# Mutational analysis of a minibinder against a DUF3368 domain

The starting design is a 93-residue minibinder that lays two helices against a DUF3368 domain-containing protein from Betaproteobacteria.

Target: MKLIVADAGPLIIFGRTCGIKLIRSVVSQILVPPAVLSECIADAAKPGARAILSALESGLLTRLNTADFTDTSREILLLDPGEKEAIAAAKFYGCTVLLDEVVGRSVAKTSGIPVTGSLGILLLAKEQGIVRTIEPIIAEWKTANYYLSDKLIDDFLKRAGEKMLATLTSSAIEFQKYQQ

Starting design: SGGGASEVEVEEAYEALRFFNRKLEAAEELENNPEAYVKFLEGLMSLARIMLDKWKGAPDEYREAVEDRLAEVTEIYKKAKAKYDAKRAATGQ

Predicted starting complex, target first:
């Protein structure tokens, strides 16, 4: 992936945990629409907000100064402003949108827009050897109340070659040895 | 029934249905803004059709629930649209 447009949820959870740098390690440019940025920094006291502002200053994120992208899809009216702008911008630039919300992802796919999610970014980072394991990051996301379905998490952990530690402690350790 | 869908896809289908139901309830807040109400209802009808296509492998109970919601929204829409169109005709808009 070279270029993505990001929704607020993924930016906030990466900024609060493993860092925006991890996204940038697997994509060349992250575009942030105005409504997405506004949502990310609504509470400037949060660690996520500071991480996002720092990423803008360092060039890890590219702020879009306009939301003049037209989308005539009727169902887009149901989505939050950040999701609307992210989908419209991704359509305009012909690039992937980073979204975790099920309906938003479905609307984007119906419009022919490629979609990735936060778990997809982690899996790609592991496949490229940038991170050794993704399970600890997902555990941090759960502690931060970033809700992804348990079945989706299990699917991605299996695709990453990782197992639940409590059930397979010895097997999980040996499995990680062979994956790294 | 729709035994071809993965557990993840079935979870996604029901998550979309919960989203739909929340938005249908929220639509009542727009009743006094006829243009916005009509457009929002059109969005719900379009979403229901996307949901039927995307998760056509989900259990029959899901498909039936979405079809029931689409029918319900369609009837609400017909009344809201007729009211909006009548207001526009009366005000010359």
């Amino acid at each position: 992936m070279k270029l993505i447009v990001a929704d607020a949820g993924p930016l906030i959870i990466f900024g609060r945990t493993c860092g925006i740098k991890l996204i940038r390690s697997v994509v060349s440019q992250i575009l942030v629409p105005p409504a997405v940025l506004s949502e990310c920094i609504a509470d400037a006291a949060k660690p996520g907000a500071r991480a996002i502002l720092s990423a803008l200053e360092s060039g890890l994120l590219t702020r879009l100064n306009t939301a003049d992208f037209t989308d005539t899809s009727r169902e887009i009216l149901l989505l939050d402003p950040g999701e609307k702008e992210a989908i419209a911008a991704a359509k305009f630039y012909g690039c992937t949108v980073l979204l975790d919300e099920v309906v938003g992802r479905s609307v984007a796919k119906t419009s022919g827009i490629p979609v990735t999610g936060s778990l997809g970014i982690l899996l790609l980072a592991k496949e490229q050897g940038i991170v050794r394991t993704i399970e600890p990051i997902i555990a941090e996301w759960k502690t931060a109340n970033y809700y992804l379905s348990d079945k989706l998490i299990d699917d991605f952990l299996k695709r990453a070659g990782e197992k639940m530690l409590a059930t397979l402690t010895s097997s999980a350790i040996e499995f990680q040895k062979y994956q790294q | 029934s729709g035994g071809g869908a993965s557990e993840v896809e079935v979870e996604e289908a029901y998550e979309a249905l919960r989203f739909f139901n929340r938005k249908l309830e929220a639509a009542e807040e727009l009743e006094n803004n006829p243009e916005a109400y009509v457009k929002f209802l059109e969005g719900l009808m379009s979403l229901a059709r996307i949901m039927l296509d995307k998760w056509k492998g989900a259990p029959d109970e899901y498909r039936e629930a979405v079809e029931d919601r689409l029918a319900e929204v369609t009837e609400i829409y017909k009344k809201a649209k007729a009211k909006y169109d009548a207001k526009r005709a009366a005000t010359g808009q």

Binder helix 1 runs past target K151, S149 and V102, while helix 2 meets target R74, E75 and T110. Between them, binder F19, F40, L44 and L47 gather around target L78. All structures and outcomes here are computed, not measured, and may be mistaken. Each candidate mutates the incumbent, the best binder so far.

## 1. K23Q/K39R/E42N/I50S

With K23Q/K39R/E42N/I50S, the modelled interface deteriorates sharply, and no reliable pose emerges. In the incumbent, K23 hydrogen-bonds to the target's L78 backbone, E42 pairs with target R74, and I50 rests on target E75 and T110. Losing both charges and the isoleucine's bulk may remove several supports at once.

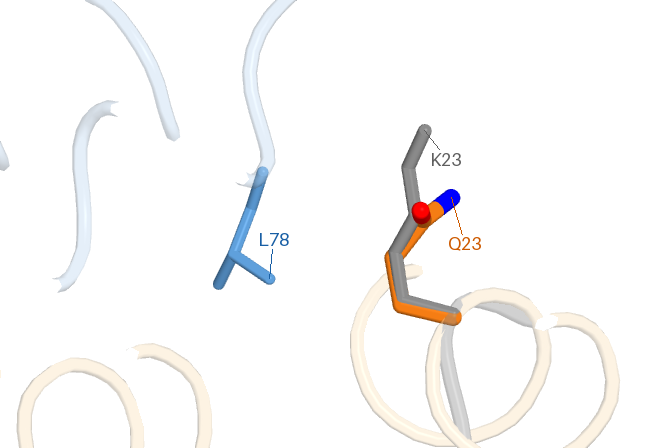
K23Q overlaid on the incumbent's pose near L78, with the old side chain gray, the new one orange and target residues blue. Throughout, dashed lines are the polar contacts of just the one model drawn; the description keeps to bonds found in a majority of the models.

## 2. E15A/F19L/K39D/K56P

E15A/F19L/K39D/K56P is predicted to be strongly deleterious, leaving the binder's placement uncertain. The first two mutations shrink helix 1 side chains that cover target V102, V103 and L78, plausibly weakening hydrophobic packing. The acid at 39 or the loop proline could also contribute.

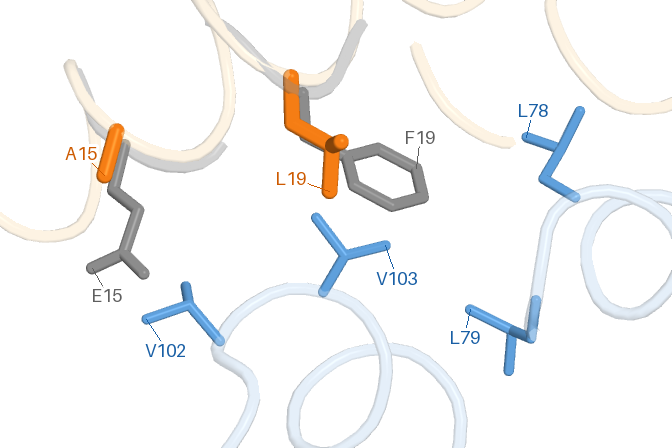
F19L and E15A on the incumbent's pose, with target L78, V102 and V103.

## 3. E15Q/K39Y

The predicted effect of E15Q/K39Y is positive, and this candidate becomes the incumbent. Q15 keeps the contact with target V102. On helix 2, K39 only grazed target L77, whereas Y39 lies against target R74. An aromatic ring probably suits arginine better than another positive charge does, though neither mutation is tested alone.

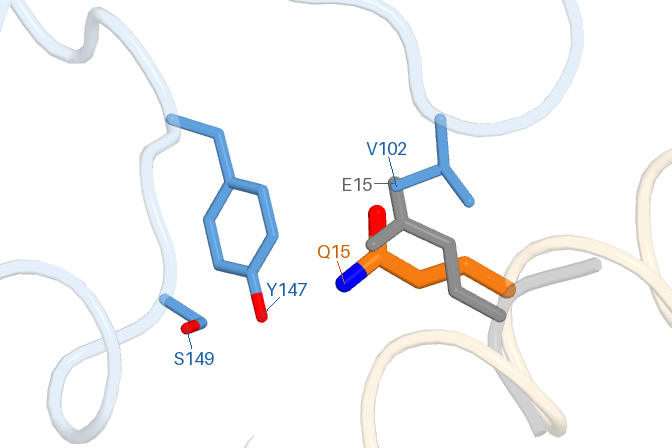
E15Q beside target V102, Y147 and S149.

## 4. E11D/K54E

E11D/K54E is computed to be favorable, and both mutations are carried forward. The shorter D11 retains the hydrogen bond to target S149 but gives up packing against S149 and K151. On helix 2, K54 sat near the like-charged target K109. E54 makes only marginal contact there, so relief of repulsion may explain the gain.

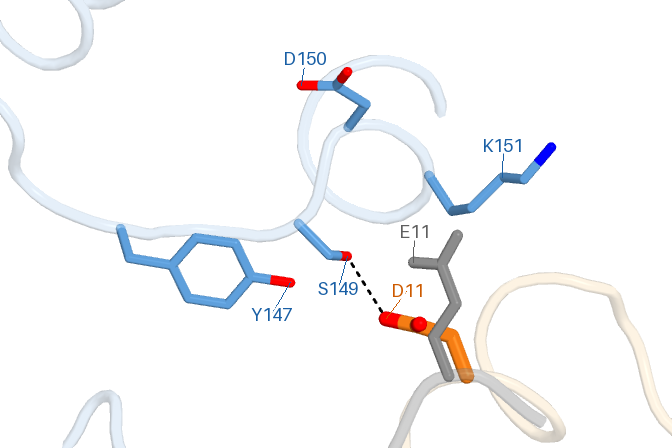
E11D with target Y147, S149, D150 and K151.

## 5. D11E/E12Q/Q15E/N33D

Under D11E/E12Q/Q15E/N33D the modelled interface improves, giving a new incumbent that retains Y39 and E54. Restored E11 reaches target K151 again while still bonding to S149. Q12 and E15 both contact target V102, and loop residue D33 has no persistent partner. Neutralizing position 12 might offset the acid that E15 returns near target E101.

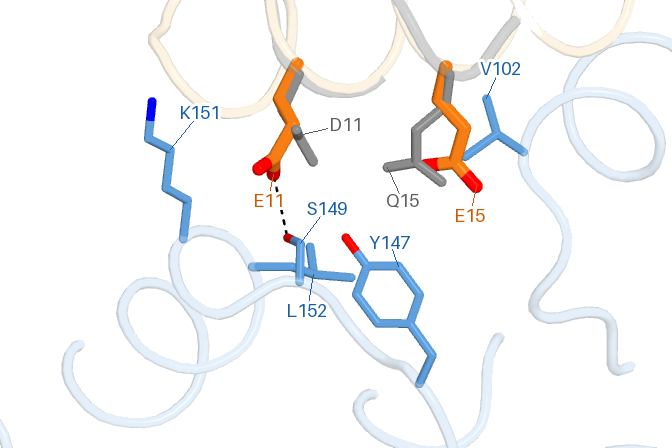
D11E and Q15E with target V102, S149 and K151.

## 6. K23D/F40W

K23D/F40W has a large negative predicted effect and yields no dependable pose. Both positions contact target L78 in the incumbent. Aspartate cannot replace lysine as a hydrogen-bond donor to the backbone, and tryptophan may be too bulky for the space F40 fills.

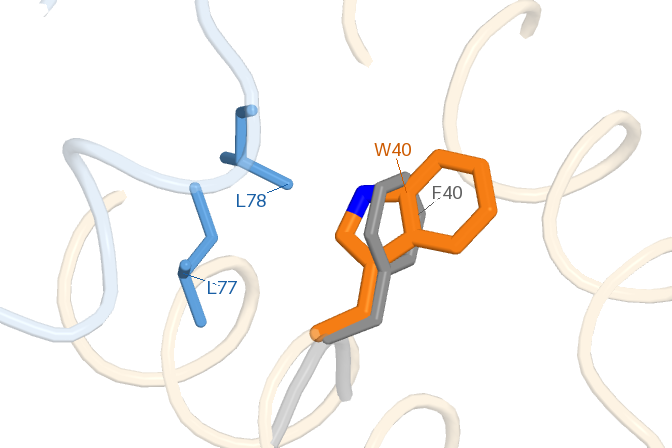
F40W superimposed on the incumbent's pose, beside target L77 and L78.

## 7. A16N/L47F

A16N/L47F is computed to be unfavorable. Where A16 merely brushed target V102 and V103, N16 hydrogen-bonds to target S106, and F47 adds target V107 to the leucine's contacts. However, the incumbent's salt bridge from E54 to target K109 disappears, as does W55's packing on target V102. The larger side chains may displace their neighbors.

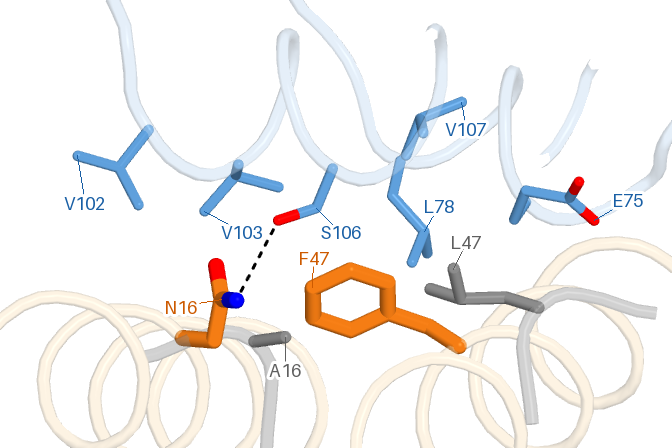
L47F and A16N among target L78, V103, S106 and V107.

## 8. F19Y/F40N

The modelled interface deteriorates markedly with F19Y/F40N. Y19 gains a hydrogen bond to the target's L78 backbone and keeps V103, but no longer packs against L78 or E101. N40 scarcely reaches L78. A polar bond seems a poor exchange for two aromatic rings covering this leucine.

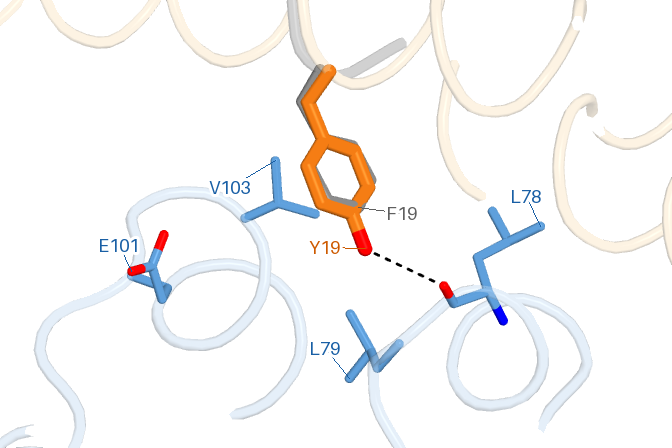
F19Y with target L78, L79, E101 and V103.

## 9. E7Y/A16M/F19W/L44F

E7Y/A16M/F19W/L44F is predicted to be highly deleterious, with no trustworthy pose. E7 lies at the periphery, near target K151. The other mutations enlarge side chains facing target L78, V102 and V103, so overcrowding is a plausible cause.

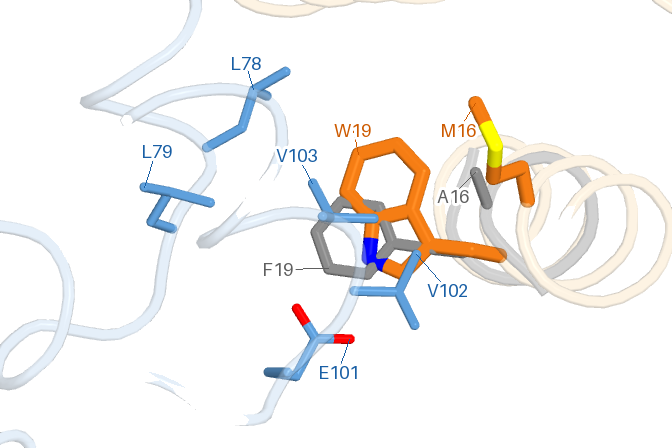
F19W and A16M near target L78, V102 and V103.

## 10. E11I/E15K/E42D/G43Q

For E11I/E15K/E42D/G43Q the predicted effect is strongly negative, and the pose is unresolved. Isoleucine cannot make E11's hydrogen bond to target S149. Glutamine adds bulk where G43 lies close to target R74, E75 and L78. Either could outweigh any attraction between K15 and target E101.

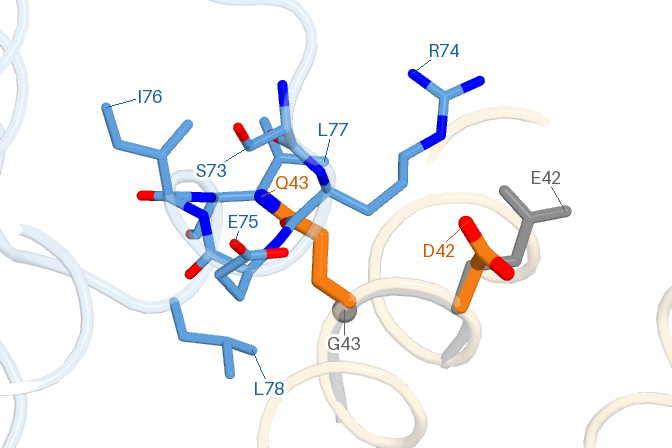
G43Q and E42D placed on the incumbent's pose, facing target R74, E75 and L78.

## 11. Q12N/Y39K/F40I/E42D

Q12N/Y39K/F40I/E42D is predicted to be deleterious. N12 still meets target V102, and D42 preserves the salt bridge to target R74. K39, however, loses the tyrosine's contact with R74, and I40 only skims target L78. Binder R49 also comes near the like-charged R74. New packing by binder K23 and S46 apparently fails to compensate.

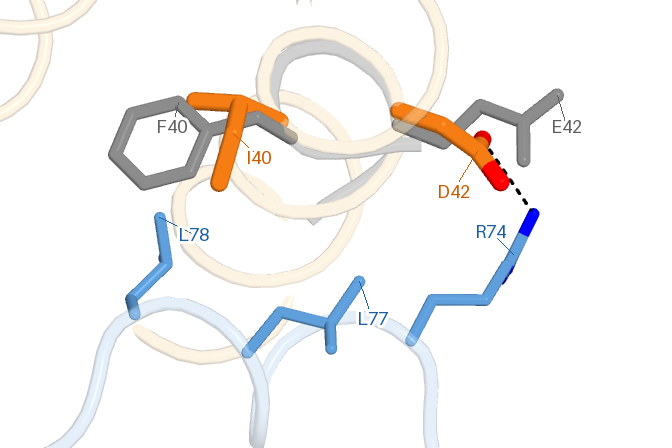
E42D and F40I with target R74, L77 and L78.

## 12. E11A/Q12M/K23R/F40I

E11A/Q12M/K23R/F40I is computed to be very unfavorable. M12 and R23 preserve their predecessors' contacts with target V102 and the L78 backbone. A11 loses the hydrogen bond to target S149, and I40 packs against target L77 instead of L78. These two losses are the most visible explanation.

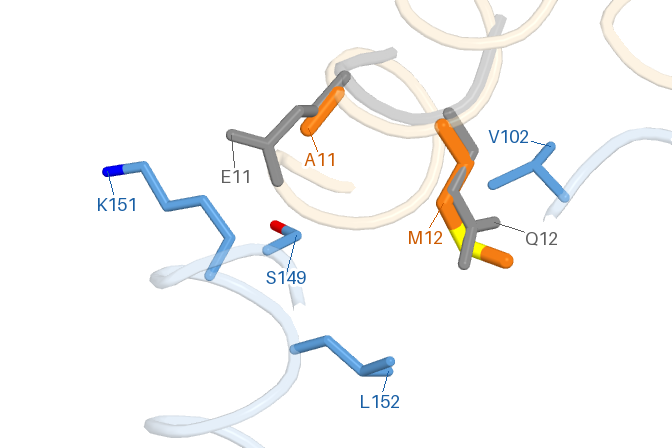
E11A and Q12M beside target V102, S149 and K151.

## 13. K23Y/I50Y

With K23Y/I50Y the modelled interface deteriorates severely, and the binder finds no convincing placement. Rigid rings replace the flexible lysine that reaches the target's L78 backbone and the compact isoleucine between target E75 and T110. Either site may lack room.

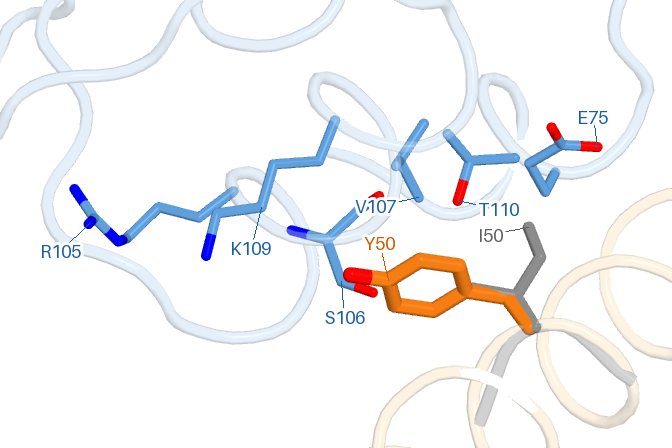
I50Y overlaid on the incumbent's pose, near target E75, S106 and T110.

## 14. E7D/V8L/E11Q/L44Y

The predicted effect of E7D/V8L/E11Q/L44Y is heavily negative, and the binder shifts. D7 and Q11 have no lasting target contacts, L8 moves from target K151 and L152 to S149, and Y44 hardly meets target L78. Binder S46 and I50 also lose packing. New contacts, including a salt bridge from binder R22 to target D80, seem insufficient replacements.

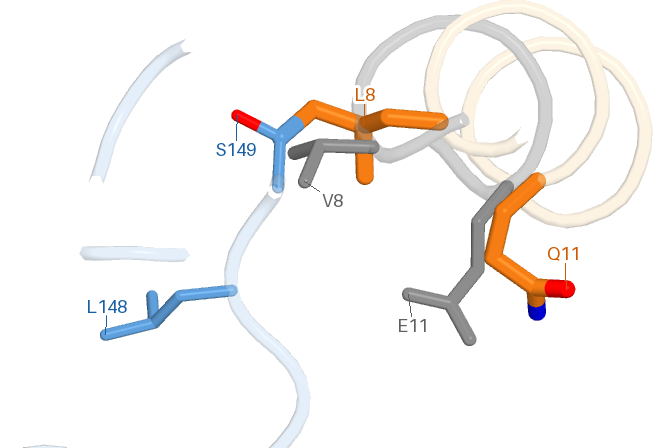
V8L and E11Q near target L148 and S149, with the old binder laid onto the new pose.

## 15. A16L/L44Y

A16L/L44Y is predicted to be strongly deleterious and gives no credible pose. Leucine may crowd target V102 and V103, while tyrosine brings bulk and a hydroxyl to hydrophobic target L78. Both positions fare poorly in every candidate that enlarges them, although always alongside other mutations.

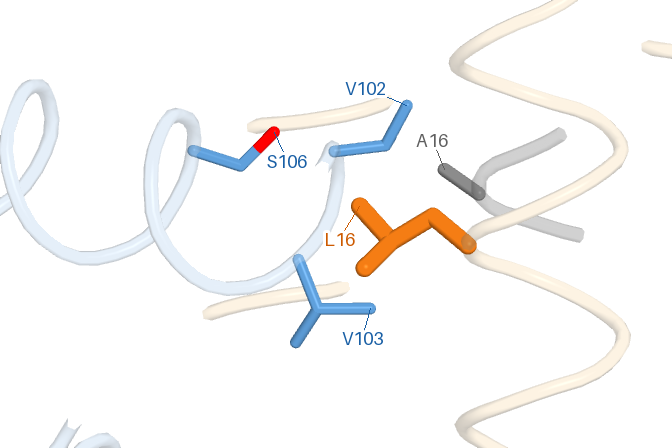
A16L beside target V102, V103 and S106.

## What the target favors

The best design is candidate 5, which carries E12Q/N33D/K39Y/K54E relative to the start. Its modelled interface is greatly improved, and its pose is predicted with confidence.

Final design: SGGGASEVEVEQAYEALRFFNRKLEAAEELENDPEAYVYFLEGLMSLARIMLDEWKGAPDEYREAVEDRLAEVTEIYKKAKAKYDAKRAATGQ

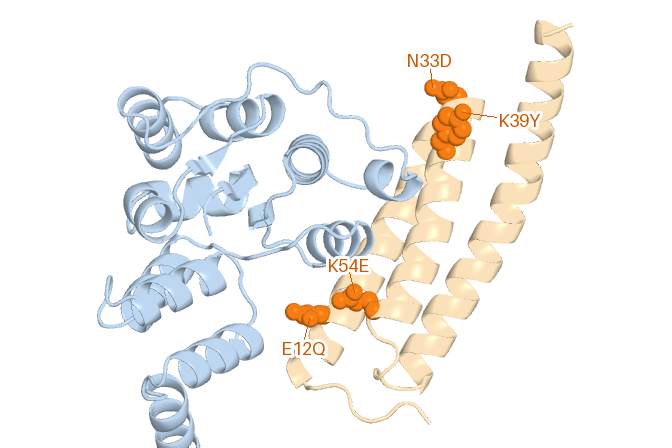
The final complex, with the target pale blue, the binder pale orange and mutated side chains as orange spheres.

The predictions favor a closely fitted hydrophobic center: binder F19, F40, L44 and L47 around target L78, with F19 and L47 also covering V103. Binder Q12, E15 and W55 enclose target V102, while V8 packs against target K151 and L152, and I50 against target E75 and T110.

Around this center, they favor complementary polar groups. Binder E11 hydrogen-bonds to target S149, K23 to the L78 backbone, and S46 to E75. Target R74 takes an acid at binder position 42 and an aromatic ring at 39, while target S106 and K109 suit a glutamate at 54.

The predictions argue against enlarging binder positions 16, 43, 44 and 47, replacing either central phenylalanine, or removing the acid at 11. Because every candidate combines mutations, these individual preferences remain inferences.